A nanobody against a DUF5133 domain-containing protein

Acidic side chains are costly to take out of water, whereas aromatic and aliphatic ones gain from being covered. The site on this DUF5133 domain-containing protein from Streptomyces set both kinds side by side, so a binder had to cover one without leaving the other short of polar partners. The binder was a nanobody, numbered here sequentially along its chain. A structure prediction model supplied every complex and every verdict on a mutation, and nothing was measured.

Target sequence: MLPDPHTLRHHLAHFRDLRRRTLTAPHDPALRARYEDAGYTLCVLLGHRAVHRALTAAEQLVSAHRPGGPPQLAGPEAGT

Starting nanobody: QVQLVESGGGLVQAGGSLRLSCAASGITSSIRITAWYRQDPGKQRALVARIKSDGSIEYDDSVKGRFTISRDNAKNTVHLQMNSLKPEDTAVYYCNAYERGEFELYWGQGTQVTVSS

Computed backbone of the complex, before any changes:
Amino acid sequence: MLPDPHTLRHHLAHFRDLRRRTLTAPHDPALRARYEDAGYTLCVLLGHRAVHRALTAAEQLVSAHRPGGPPQLAGPEAGT
Amino acid sequence: QVQLVESGGGLVQAGGSLRLSCAASGITSSIRITAWYRQDPGKQRALVARIKSDGSIEYDDSVKGRFTISRDNAKNTVHLQMNSLKPEDTAVYYCNAYERGEFELYWGQGTQVTVSS
């Protein structure tokens, strides 16, 4: 049921990147198609009908599998 | 609201052919029927064939050369031509669509394909 964490992080990052790019270049049909496919992939991967629910689930799963925020564990720097 | 209706499933002998069809009813202007999946008991749905947003086609390796997905944009229907059927193709087949803009997925109720040896 649950996807591999590396696969999940990859698709989440890919979706976020395409969403950002599409907002800044809304007239690019090739970019829009890639964005649609990335949203579709998240929905299927996480088993949700709507991309906003799939996105929320993906973010929660990624957060649950991180070592921690503050300095005890390896992870992204706090405060960035 | 949107409903997907599958047809064309049934019982067929090994080596035979079936053509599955999927159509959308209701308000369909933003709905894109895109894929066929199959489900075996106790497993997750697995992709069989998909027409991506750029028009490129993706097949599971096990069906390449035997199955062909196609779309009729005028009728907003999608078909799966299944040739050279094998007993291992036996499954419930689901069509899949998404709503453009909202990225909401829609699934059909499924159609049984049974291939006897």

On the target, a helical stretch presented the acids E36 and D37 beside Y35, Y40, C43 and V44, with R49 and V51 close by. The starting nanobody approached the acids through CDR2 and CDR3, and surrounded the target's Y40 with residues from all three CDRs and the framework. Each variant was compared with the baseline, the best design up to that point. All mutations were in the binder.

1. R50Q/L105Y was predicted to be severely damaging. In CDR2, R50 had formed a salt bridge with the target's D37 and rested against Y40. In CDR3, L105 had nestled among the target's Y40, C43, V44 and R49, with a main-chain hydrogen bond to R49. The variant could not be placed reliably on the target, and either the lost charge or the larger ring could have been responsible.

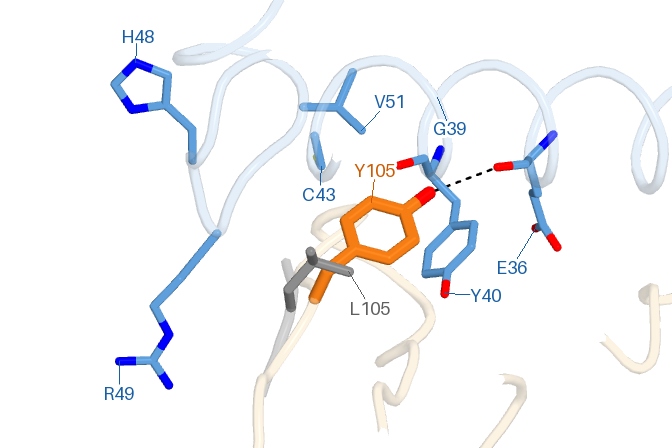
L105Y near target residues Y40, C43, R49 and V51, with the old side chain in gray, the new one in orange and the target's residues in blue. Throughout, dashed lines are the polar contacts of just the one model drawn; the text goes by what most predictions agree on, which may be fewer bonds.

2. L105R alone was also predicted to be highly damaging, leaving no dependable model of the complex. Arginine brought a positive charge to a largely nonpolar patch beside the target's own R49. Poor solvation and charge repulsion were both plausible penalties.

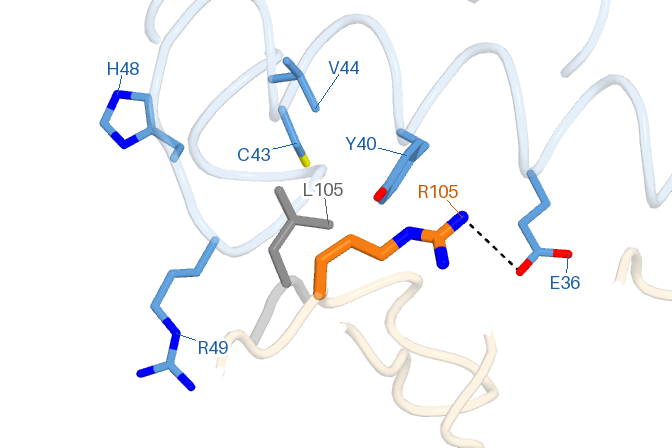
L105R beside the target's Y40, C43, V44 and R49.

3. The CDR2 pair R50K/S53Q was predicted to be damaging. S53 had touched the target's A33 and hydrogen-bonded to both E36 and D37. Lysine kept the charge at position 50 but not arginine's flat guanidinium group, while glutamine lengthened a compact donor. With the binding mode now uncertain, neither could be singled out.

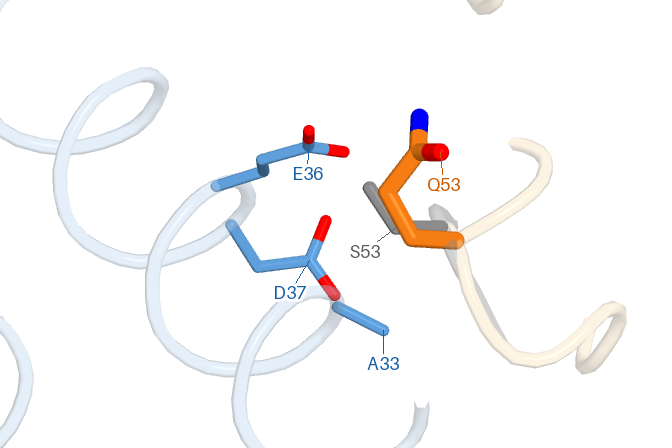
S53Q with the target's A33, E36 and D37.

4. For L105N/Y106V, in CDR3, the prediction was again damaging, and no convincing complex emerged. Y106 had only grazed the target's R49, so suspicion fell more naturally on replacing the well-packed leucine with a polar amide, although the two mutations were not separated.

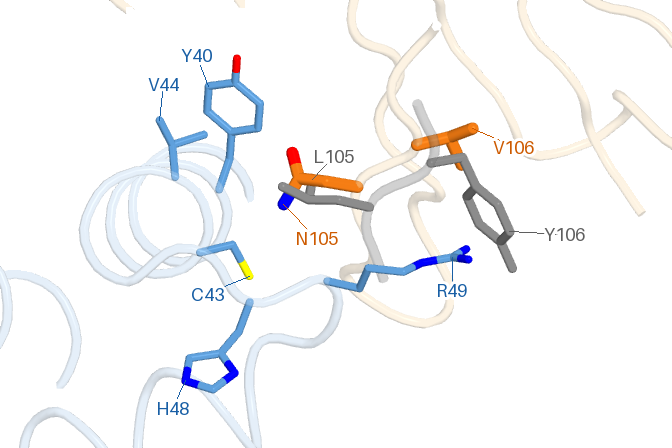
L105N/Y106V near the target's Y40, C43, V44 and R49.

5. R50M/D54E, in CDR2, was predicted to be damaging as well. Methionine could not reproduce the salt bridge to the target's D37, and glutamate extended a negative charge that had lain at the fringe of A33 and D37. Either might have made this acidic region less welcoming, but the model was too uncertain to tell.

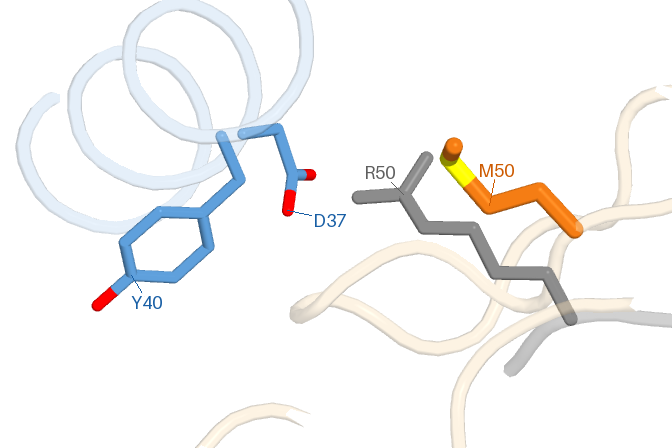
R50M next to the target's D37 and Y40.

6. N96F was predicted to be strongly damaging. At the base of CDR3, asparagine had both contacted the target's Y40 and hydrogen-bonded to it. Phenylalanine offered no such bond and needed more room, which may explain why the nanobody no longer settled into a credible position. The baseline was still the starting design.

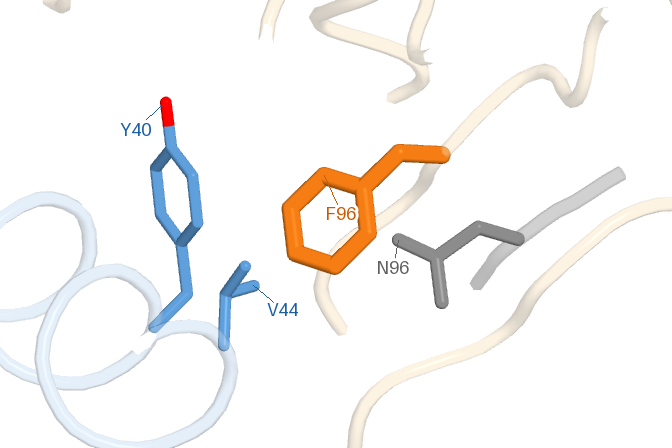
N96F with the target's Y40 and V44.

7. G101K was predicted to be advantageous. Neither glycine nor lysine at this CDR3 position made a persistent contact with the target. Nearby, however, the binder's Y98 gained packing against E36 and G39, and R100 gained a backbone hydrogen bond with the target's R32, while E104 lost its packing against R49. The effect seemed indirect, perhaps through a more restricted loop conformation. This variant became the baseline.

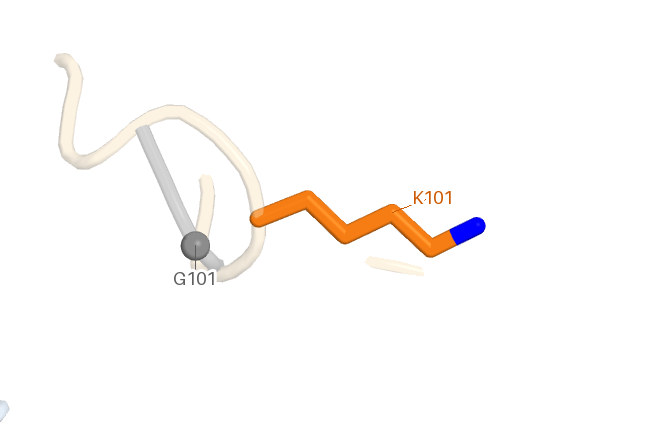
G101K, with no target residue near enough to be drawn.

8. The CDR1 mutation T34W was predicted to be very damaging. Threonine had been one of the side chains lying against the target's Y40. The variant had no trustworthy bound arrangement, suggesting that an indole was too large for this closely surrounded spot.

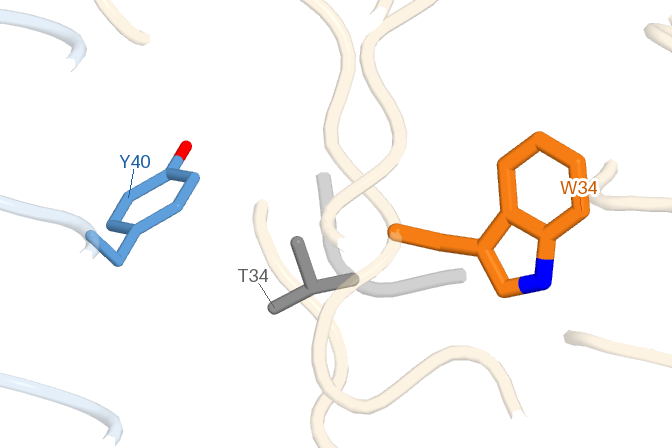
T34W beside the target's Y40.

9. R100S/F103M, in CDR3, was predicted to be advantageous and was carried forward. Serine kept arginine's contact with the target's E36, though the backbone hydrogen bond with the target's R32 was not seen. Like phenylalanine, methionine lay against Y35 and V51 and preserved the main-chain bond to V51, but it touched E36 in place of R32. A flexible side chain may have fitted this surface better, and removing a positive charge near the target's R32 may have helped. The credit belonged to the pair.

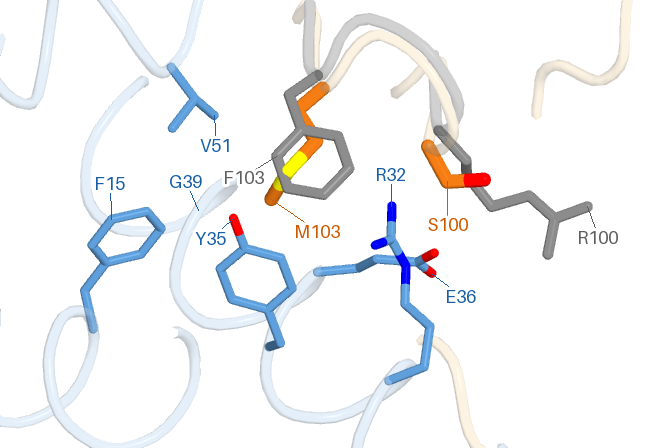
R100S/F103M among the target's R32, Y35, E36 and V51.

10. A severely damaging effect was predicted for A35E, in CDR1. Alanine had made only glancing contact with the target's Y40, yet its replacement left the complex poorly defined. A carboxylate may have been hard to accommodate in a confined position, or may have disturbed the nanobody itself.

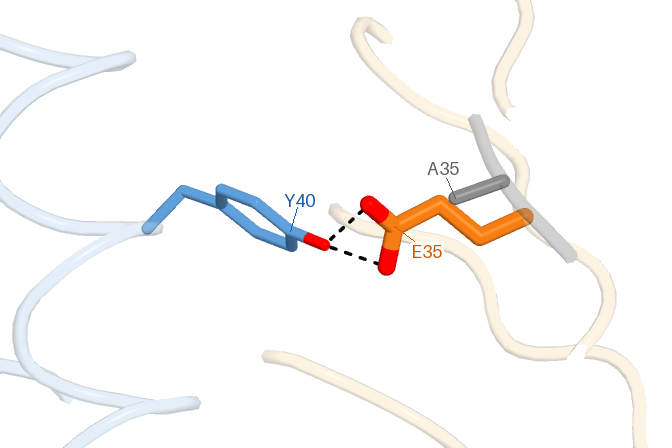
A35E near the target's Y40.

11. Y98L was predicted to be highly advantageous. This CDR3 tyrosine had hydrogen-bonded to the target's backbone and packed against E36, Y40 and V51, whereas leucine kept only the packing against E36 and Y40. In CDR1, meanwhile, the binder's R32 formed a salt bridge with E36, despite approaching the target's R32, and I33 also reached E36. The smaller side chain probably let CDR1 close in on the helix, outweighing the lost contacts. The baseline now included L98.

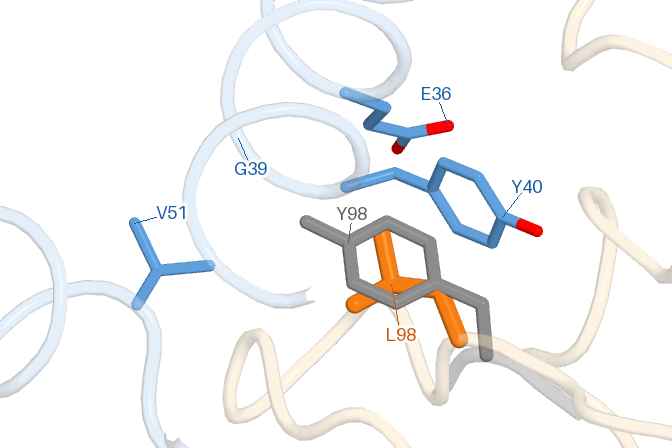
Y98L with the target's E36, G39, Y40 and V51.

12. L98K, at the same position, was predicted to be severely damaging, and the model lost confidence in the complex. The target's E36 might have seemed a natural partner for lysine, but leucine had also covered Y40. The position evidently suited a compact hydrocarbon better than either a long cation or the earlier tyrosine.

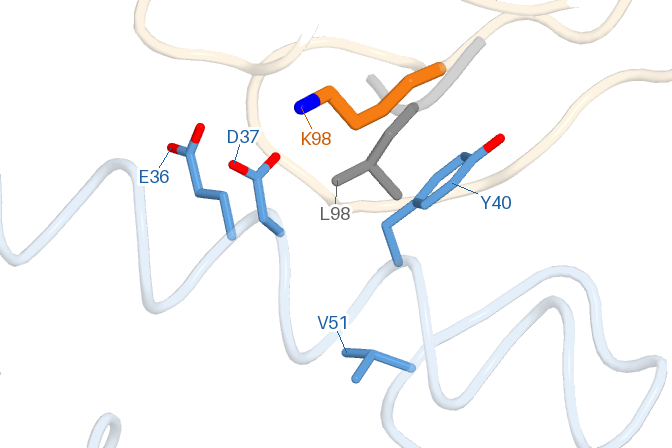
L98K near the target's E36, D37, Y40 and V51.

13. R32Y/S100G was predicted to be strongly damaging. Tyrosine at binder position 32 removed the like-charge encounter with the target's R32, but reduced the salt bridge with E36 to simple packing. In this baseline, S100 had hydrogen-bonded to E36 and, through a backbone bond, to the target's R32, which glycine merely brushed. E36 thus lost both polar partners at once, a likely source of the penalty.

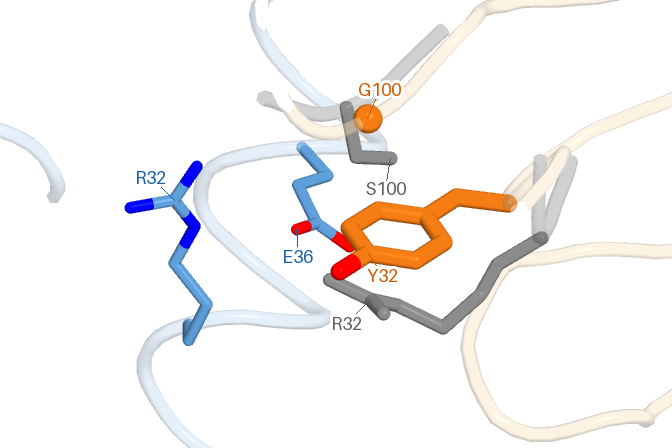
R32Y/S100G facing the target's R32 and E36.

14. The prediction for S53I was damaging. Isoleucine packed against the target's A33, E36 and D37 and retained the backbone hydrogen bond with D37, but gave up serine's bond to E36. The binder's R50 regained a salt bridge with D37 that the baseline had lacked, yet this did not compensate. Covering a carboxylate with hydrocarbon appeared a poor exchange for a hydroxyl.

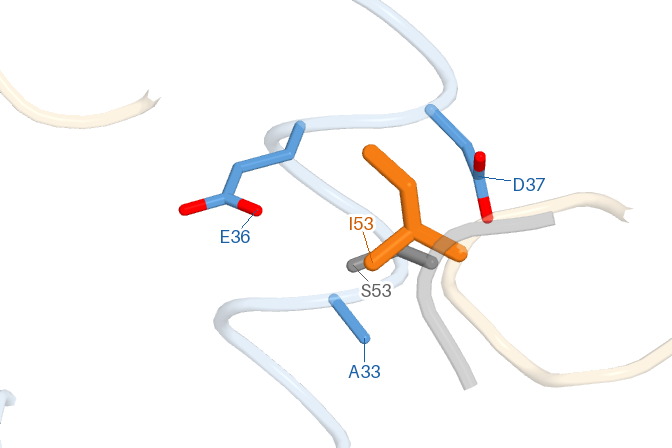
S53I against the target's A33, E36 and D37.

15. S53F/N96E was predicted to be highly damaging. Glutamate retained asparagine's packing and hydrogen bond with the target's Y40, though it added a charge. Phenylalanine spread over E36, D37 and Y40 without serine's hydrogen bonds, and the binder's R32 and I33 lost their hold on E36. The ring may have displaced CDR1, but its share of the loss was not isolated.

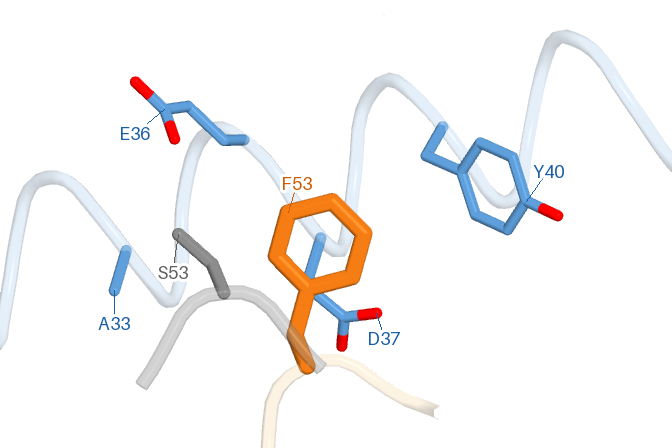
S53F with the target's A33, E36, D37 and Y40.

16. S100H/M103F was predicted to be damaging. Histidine still hydrogen-bonded to the target's E36, but lacked serine's packing there and its backbone bond with the target's R32. The restored phenylalanine kept methionine's contacts and added the target's F15. As in variant 9, serine with methionine outperformed a bulkier pair, without revealing which position mattered more.

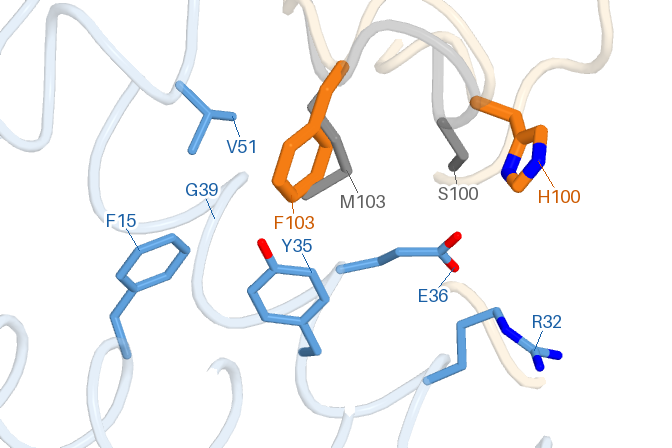
S100H/M103F among the target's F15, R32, Y35, E36 and V51.

17. In CDR1, I33H/A35M was likewise predicted to be damaging. Isoleucine had lain across the target's E36, D37 and Y40, while histidine hydrogen-bonded to D37 and packed only on Y40. Methionine, like alanine, hardly reached Y40. The binder's framework residue Y37 lost its hydrogen bond to Y40 and its contact with V44, hinting at a shift that the new bonds to D37 did not repay.

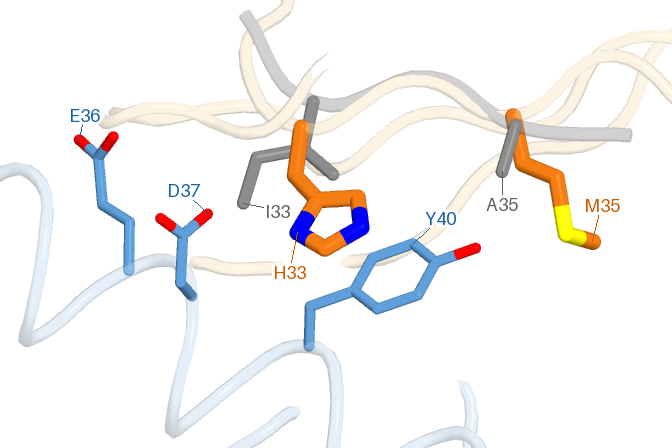
I33H/A35M near the target's E36, D37 and Y40.

18. N96H was predicted to be damaging. Histidine reproduced both the hydrogen bond and the packing with the target's Y40, so the direct contacts did not explain the result. Elsewhere, some contacts were gained, but the binder's I33 left E36 and its Y37 left V44. As with phenylalanine earlier, a ring may have been too bulky here.

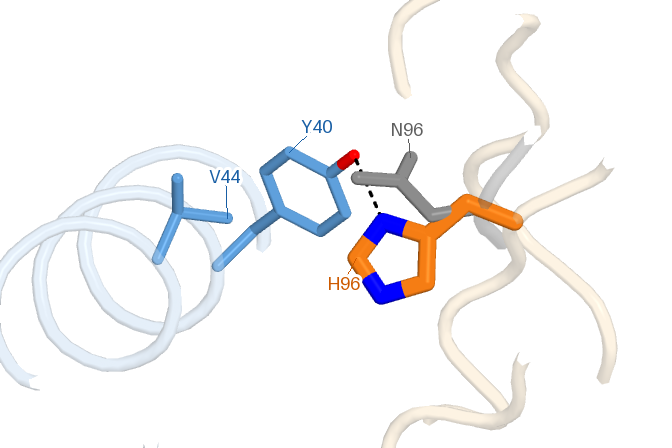
N96H beside the target's Y40 and V44.

19. I33F was predicted to be severely damaging. Where isoleucine had spanned the target's E36, D37 and Y40, phenylalanine made no lasting contact. The binder's L98 also lost Y40, and L105 lost V44. A ring that failed to fit in place of the branched chain apparently loosened packing well beyond CDR1.

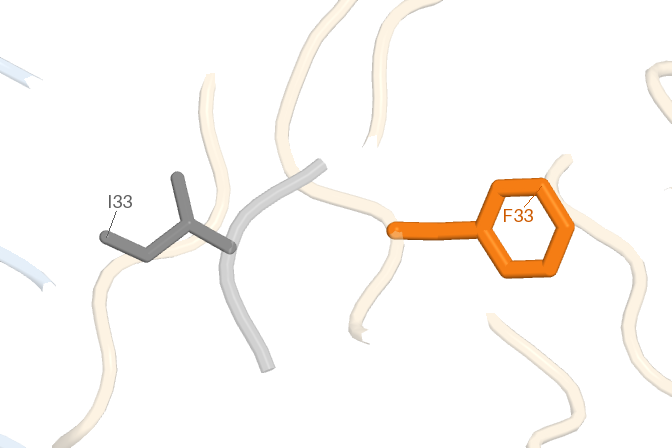
I33F, with the old binder overlaid on the new pose and no target residue close enough to be drawn.

The best design overall was the one reached in variant 11, carrying Y98L/R100S/G101K/F103M, all in CDR3. Its interface was modelled with confidence, and it was predicted to be greatly improved over the start.

Final nanobody: QVQLVESGGGLVQAGGSLRLSCAASGITSSIRITAWYRQDPGKQRALVARIKSDGSIEYDDSVKGRFTISRDNAKNTVHLQMNSLKPEDTAVYYCNALESKEMELYWGQGTQVTVSS

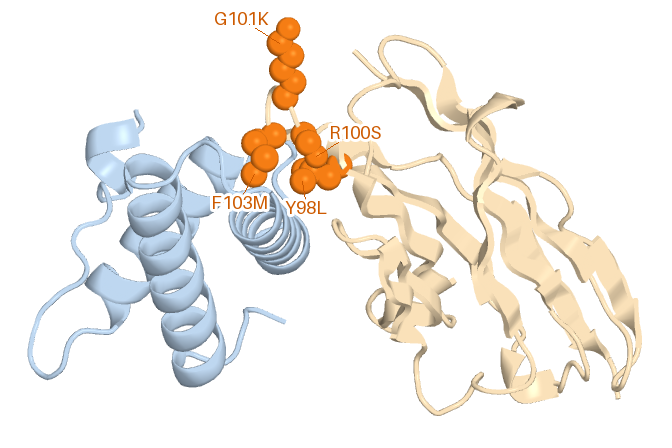
The final complex, with the target in pale blue, the binder in pale orange and the side chains that differ from the start as orange spheres.

The predictions favored a close, uncrowded fit around the target's Y40. Branched aliphatic side chains at binder positions 33, 98 and 105 covered it, with L105 extending to C43 and V44, while N96 and Y37 supplied hydrogen bonds and R50 added packing. Positions 34 and 35 were best left small. Along the neighboring edge, M103 and L105 made main-chain hydrogen bonds to the target's V51 and R49, and the methionine side chain lay against Y35. Lysine was preferred to glycine at position 101, even without touching the target.

At the target's acids, the predictions favored polar partners: the binder's R32 for a salt bridge with E36, and serines at 53 and 100 for hydrogen bonds, although R32 and S100 were only varied alongside other mutations. The changes to avoid were aromatic rings at 33, 34, 96 and 98, charges at 35, 98 and 105, and hydrophobic bulk at 53. An added contact was no guarantee of improvement, and the largest predicted gain came from a smaller side chain that appeared to let its neighbors reach the target.